Mutations in a minibinder against a haloacid dehalogenase

The target was a haloacid dehalogenase, or possibly a single domain of one, with this sequence: MQYLALACDYDGTLARDGVVSPQTIDALERLRASGRKLILVTGRLLEDLQETFPRLDLFTSVVAENGALVYRPADATEQLLGEAPPRQFIQALQKRGVTPLSTGRVIVASLHPHETTIVDVINKLGLERQVIFNKEAVMVLPTGVNKGTGLAVALHQLKLSAHNVVGIGDAENDHSFLSLCAYAVAVANALPSLKEQADYTTKADHGDGVTELIEQLLANDS

Its partner was a helical minibinder of 64 residues, which began as: MTEEELQELLREIRALSRIQRRITRRIASPKTGGLDKRELRKELAVVRAMINAKAQVYFKEVIR

Structure prediction before any mutation:
């Protein structure tokens, strides 16, 4: 057995429109029953993920907040991979009229066009934070944190070598964690650039693609 | 959610943000009486709740 863990993205990979099919759940259960570990790797806030997906119990570890949080469902432990947003930072943004503001355990989110104000406050307070974008969302994370760095922490805690990990994803922010994995897989609906990085592209989309990969692992990596 | 639906949601958030800024300026004005400030703070709370609810929907769609 070469592959001891599956590292899997949620949206666009495991889930379609936030929903994971019963067939995909069955496949996850079978992979877990084989003695392999499941690791979820997502940009979502933990609370949002918990509201959306009721089967986090299948996962040994969850990398949330785009790499800034590691959560273990079995005992509900959380490890922040950066400081919680300092109160002084939140207060400074509010005084400058930055609205809306959303906070996770570590990340802070707002909207364009507040990014220049946010960067100015980061610099004035001397914070070790970066600003990244997705559409109109402006997200503040610790410098150097991504899905790859989060996965590396999760693997270390599980005493797993990246050499024994297969990864599956679909989007631009999955490049970092797939590059850690010994076997990188893209679902059929993945970005062309991710497919070029991957060792294999599934024939099926989303969760059906994840199921396809699980079946291959169960059949061929005994 | 479609790109059109996301853009409509953004337009709604931005319209409410303009209202919030207007109410905030009125509260800050020395020309606004205490009873009026109390009513404006009630309006501000409603507008902030609406912004937060819509923003939460938007962030759930894009923070993934």

The site on the target included strand residues A109, S110, L111, N134, A137 and M139, the loop from G97 to S102, and the loop pair K135 and E136. Other loops supplied D11, G43 and R44, while D48 and E51 lay in a helix.

All structures here, and all gains, losses and ties, were computed rather than measured. Each candidate was made by mutating the incumbent, the best binder so far, and was compared with it.

The first candidate carried F59→Y in helix 2, where the phenylalanine lay among target residues P100, S102, A109, S110, L111 and A137. It was predicted to impair binding severely. Tyrosine hydrogen-bonded to the A109 backbone but lost P100, suggesting that the ring had to shift to accommodate its hydroxyl.

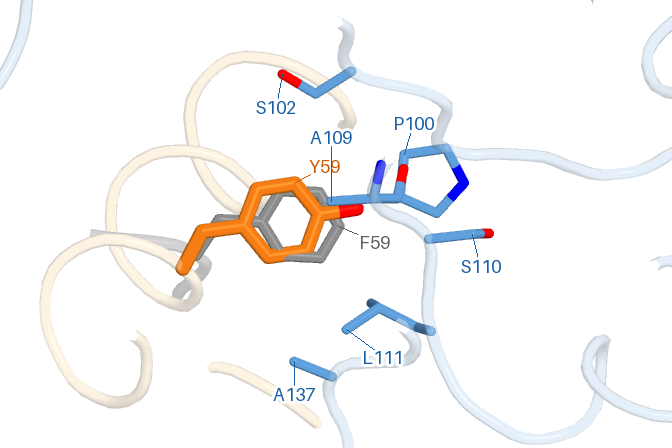
F59→Y beside target P100, A109 and L111, with the old side chain gray, the new one orange and target residues blue. Dashes in these pictures mark polar contacts in a single prediction; the discussion ignores those that don't recur across predictions.

E3→D/F59→Y combined that mutation with a shortening of the helix 1 glutamate that paired with target K135. It came out far behind in the prediction. Aspartate kept the salt bridge, while tyrosine lost target P100 and A137, making it the likelier cause.

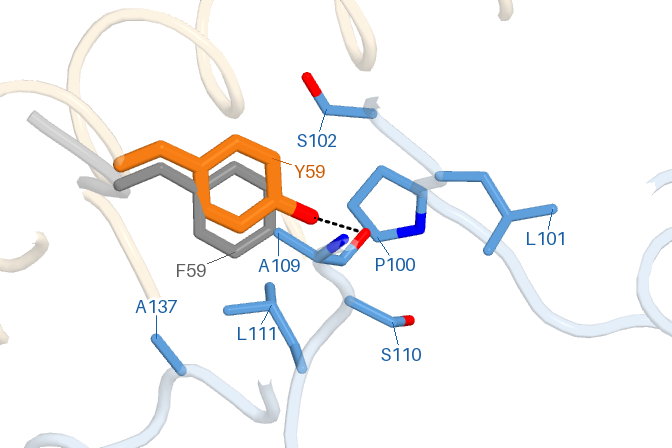
F59→Y in the double mutant, near target P100, A109 and A137.

Y58→N/F59→H replaced both F59 and its neighbor, which rested against target L111, E136 and A137 and hydrogen-bonded to the E136 backbone. This candidate was expected to be a much weaker binder. It could not be placed reliably on the target, perhaps because the smaller polar side chains offered too little nonpolar surface.

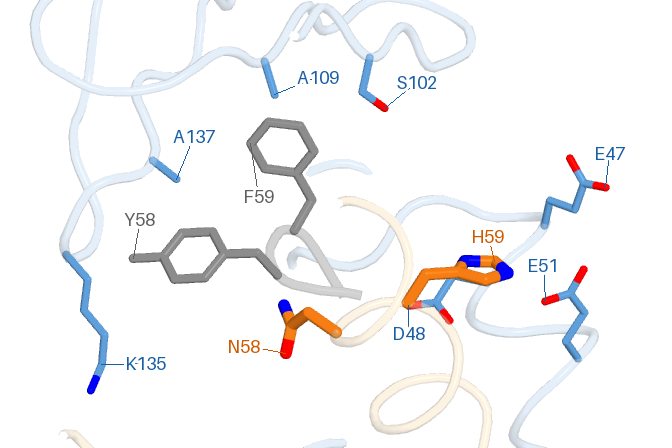
Y58→N/F59→H overlaid on the incumbent's pose, with target S102, A109, K135 and A137.

Y58→D changed only that tyrosine. It was predicted to destabilize the complex greatly. No dependable pose emerged, but aspartate would plausibly forfeit the ring's packing and bring a negative charge near target E136.

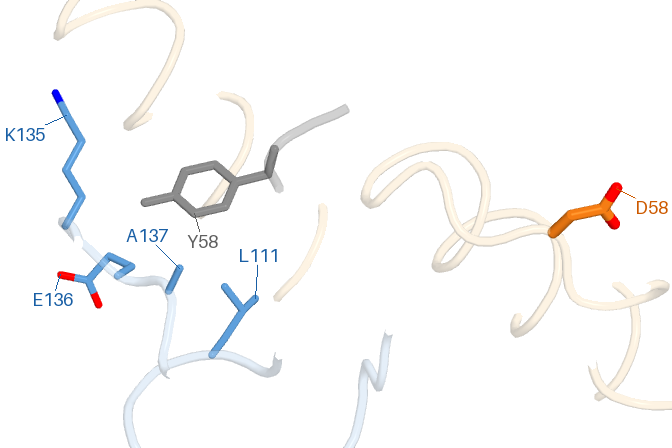
Y58→D overlaid on the incumbent's pose, beside target L111, E136 and A137.

Y58→G/I63→L removed the same ring and altered the isoleucine in the binder's terminal loop that touched target M139. It fell far behind in the prediction. Its placement was uncertain, and although losing Y58 could have sufficed, the leucine's share was unknown.

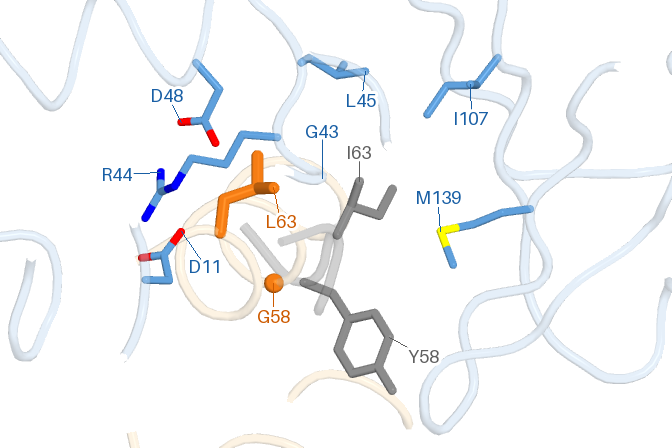
Y58→G/I63→L superimposed on the incumbent's pose, with target R44, I107 and M139.

I13→P/R64→P changed a helix 1 contact with target L111 and the terminal arginine, which formed a salt bridge with target D11 and a backbone hydrogen bond with G43. Binding was predicted to be greatly impaired. No clear pose remained to explain why, though proline could have disrupted either the helix or the terminal backbone bond.

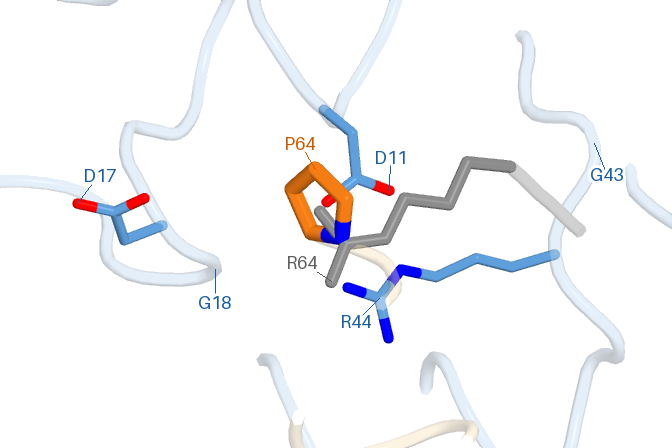
R64→P overlaid on the incumbent's pose, near target D11, G43 and R44.

In I51→F/K60→E, the original isoleucine touched target P100, while the lysine lay against target D48 and paired with target E51. Predicted binding was about unchanged. Phenylalanine kept the P100 contact, and glutamate sat near both acids. The salt bridge may have mattered little, or the mutations may have offset each other.

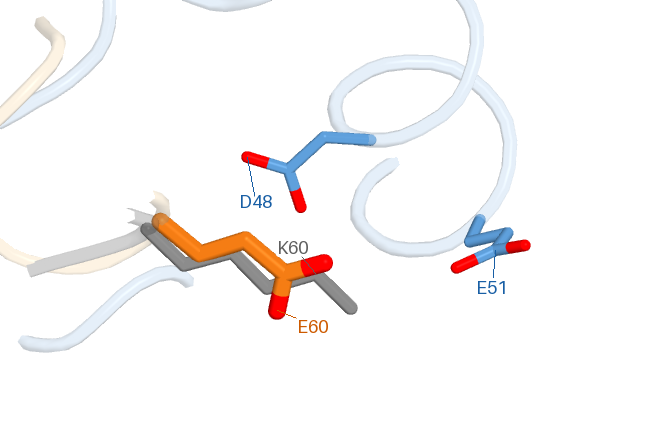
K60→E beside target D48 and E51.

I63→P replaced the loop residue that leaned on target M139. It was expected to give a far weaker binder. The modelled pose was unreliable, but proline may have bent the tail away from its partners.

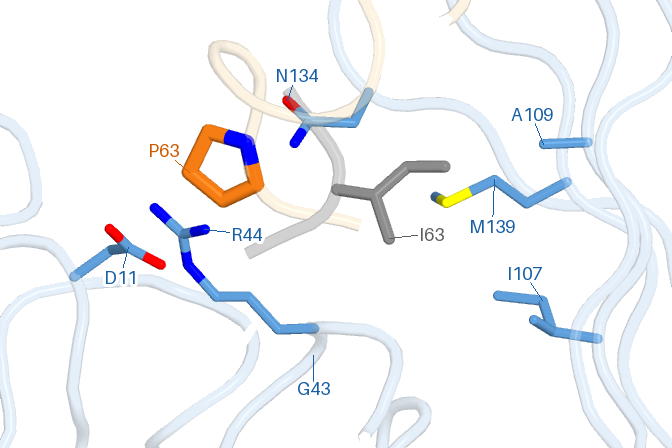
I63→P with target G43, I107 and M139.

L10→R/F59→L altered a helix 1 leucine touching target L111 and E136, along with the phenylalanine beside target P100. It came out behind in the prediction. Arginine paired with E136 and bonded to the target's H112 backbone, a bond that binder R14 lost. L59 no longer reached P100 or S102, a possible cost of its smaller size.

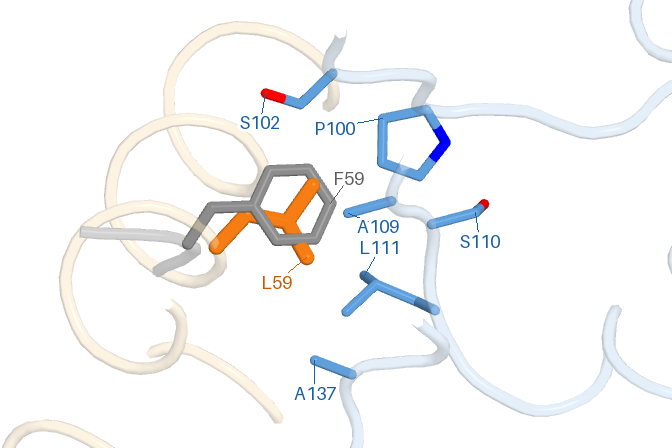
F59→L among target P100, S102, A109 and L111.

Y58→N/F59→Y changed both rings that lay against target L111 and A137. It was predicted to destabilize the complex severely. No trustworthy contacts were available, but the result agreed with the earlier losses at each position.

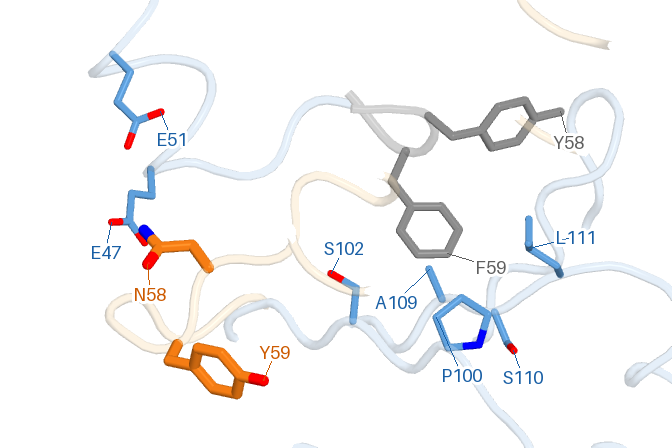
Y58→N/F59→Y superimposed on the incumbent's pose, near target P100, A109 and L111.

F59→Y/R64→W joined the tyrosine mutation to replacement of the arginine paired with target D11. It was predicted to impair binding, though less than F59→Y alone. Tyrosine again missed P100, while tryptophan gave up D11 and spread across target G43, R44, L45, I107 and M139. That packing may have compensated in part, but R64→W was never tested alone.

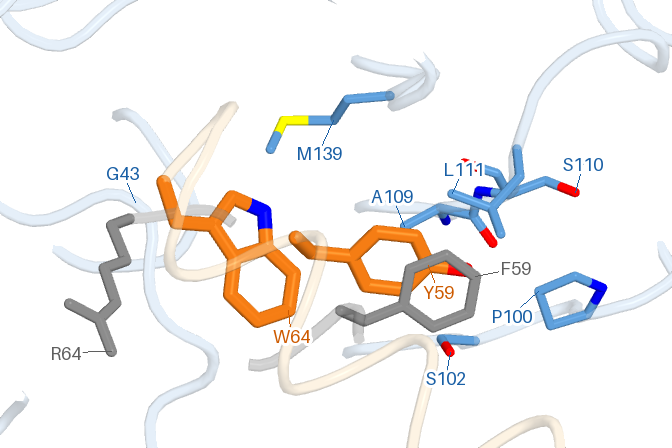
F59→Y/R64→W with target G43, P100, A109 and M139.

V62→T changed a residue at the end of helix 2 that touched target K135 and bonded through its backbone to N134. The prediction was essentially level. Both contacts persisted, as seemed reasonable for a side chain of similar shape.

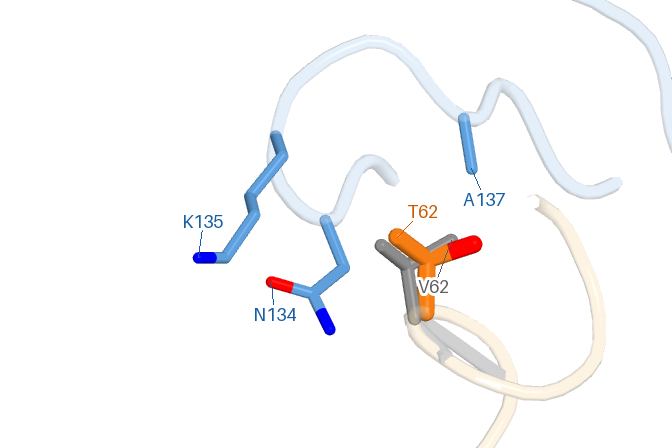
V62→T beside target N134 and K135.

R14→L replaced the helix 1 arginine that paired with target E136 and bonded to the H112 backbone. This candidate was expected to be a weaker binder. Leucine made no lasting contact, presumably lacking the reach and polarity for that patch.

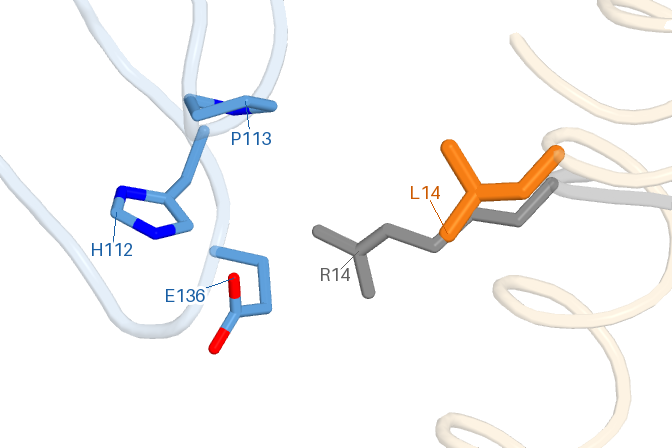
R14→L near target H112, P113 and E136.

L35→G/R48→V changed two helix 2 residues, neither in steady contact with the target. It was predicted to improve binding and replaced the starting design as incumbent. G35 made no lasting contact, V48 grazed target T99, and binder I51 now also met T99, although R14 lost its bond to target H112. A closer fit against the T99 loop may have helped, but neither mutation could be credited separately.

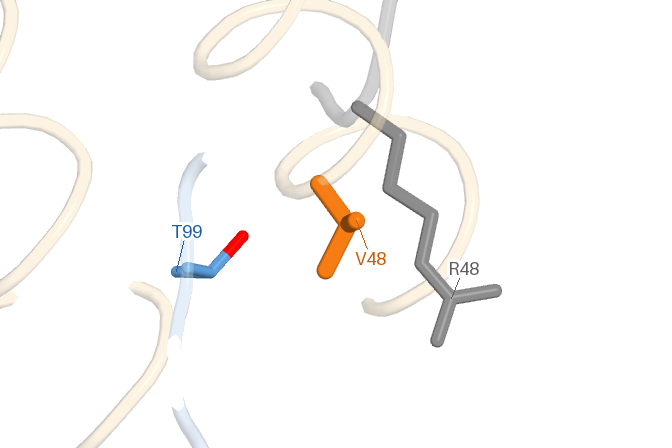
R48→V beside target T99.

On this background, Q56→D altered a helix 2 glutamine that hydrogen-bonded to target S102. It came out behind in the prediction. Aspartate only brushed S102, probably being too short to keep the bond, and binder I51 lost target T99.

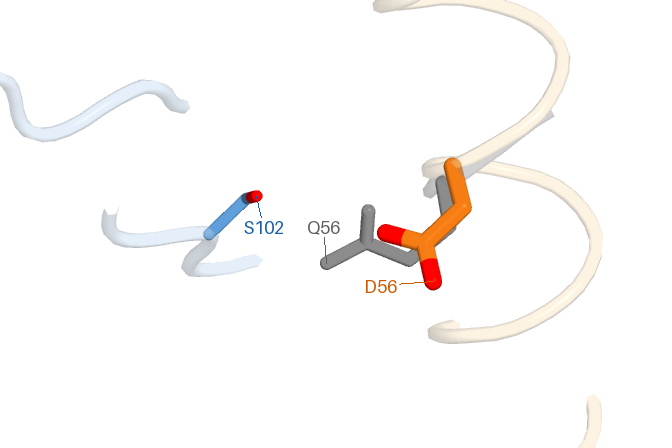
Q56→D beside target S102.

N52→Q/I63→F changed a helix 2 asparagine that touched target P100 and bonded to the L101 backbone, together with the isoleucine on target M139. Predicted binding hardly moved, and the incumbent stayed. Glutamine preserved the asparagine's contacts, phenylalanine additionally reached target A109 and A137, and binder R64 gained polar contacts with target D11, K147 and D170. The contacts did not explain why no benefit followed.

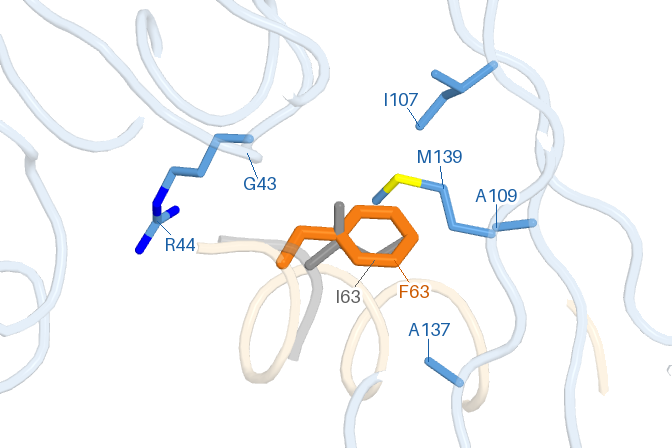
I63→F among target A109, A137 and M139.

A55→G removed a helix 2 methyl group that rested on target P100. It was predicted to stabilize the complex and was carried forward. Glycine scarcely met P100, but binder Q20 bonded to the target's G97 backbone, and both Q20 and V48 settled against T99. Glycine usually costs helix stability, yet here the extra room may have let the helices approach the loop.

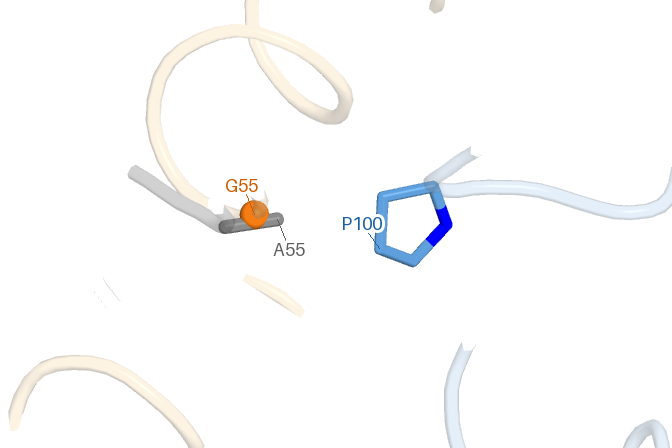
A55→G beside target P100.

L10→Y enlarged the leucine lying against target L111 and E136. It was predicted to leave binding much the same and was not retained. Tyrosine kept those contacts and bonded to the target's H112 backbone, while binder R14 exchanged its E136 salt bridge for contact with target P113. Gain and loss may have cancelled.

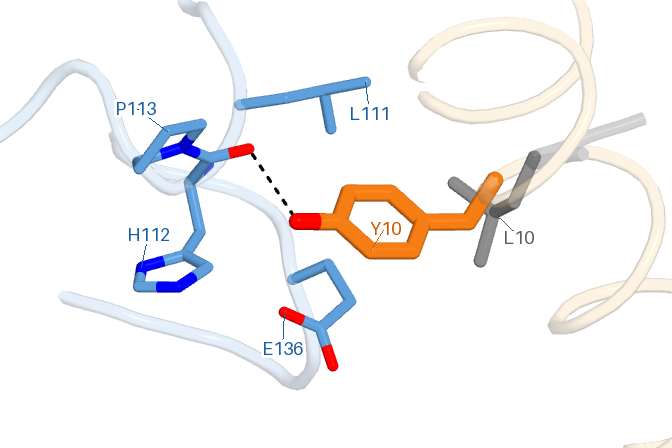
L10→Y near target L111, H112, P113 and E136.

The best design overall carried L35→G/R48→V/A55→G and came out far ahead of the start in the prediction, with a confidently modelled interface. Its sequence was: MTEEELQELLREIRALSRIQRRITRRIASPKTGGGDKRELRKELAVVVAMINAKGQVYFKEVIR

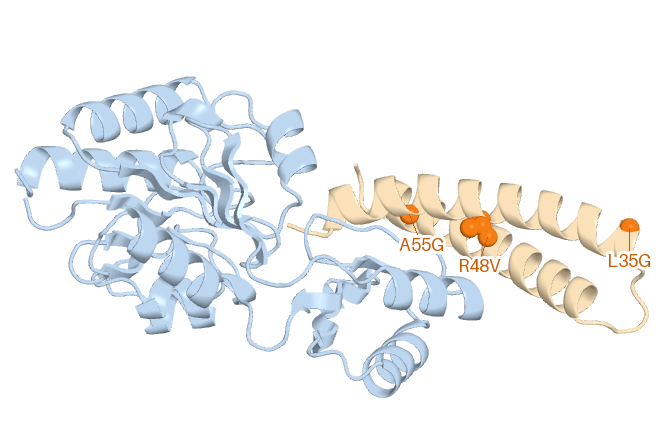
The whole final complex, with the target pale blue, the binder pale orange and the positions of L35→G/R48→V/A55→G as orange spheres.

The predictions favored a binder built around two aromatic side chains: tyrosine at 58 against target L111, E136 and A137, and phenylalanine at 59 reaching from the strands to P100. Around them, they preferred long polar residues, with arginine at 14 near target E136 and glutamine at 56 bonding to S102. Beside the target's G97 to P100 loop they favored smaller side chains, namely glycine at 55 and valine at 48, the latter tested only together with glycine at 35. The preferred tail placed a hydrophobic residue at 63 on target M139 and kept R64 against D11 and G43.

Threonine at 62 and tyrosine at 10 were tolerated, but added contacts alone did not ensure better predicted binding. The changes to avoid were loss of the ring at 58, a hydroxyl or probably a smaller side chain at 59, leucine at 14, aspartate at 56, and proline at 63 or at 13 and 64 together.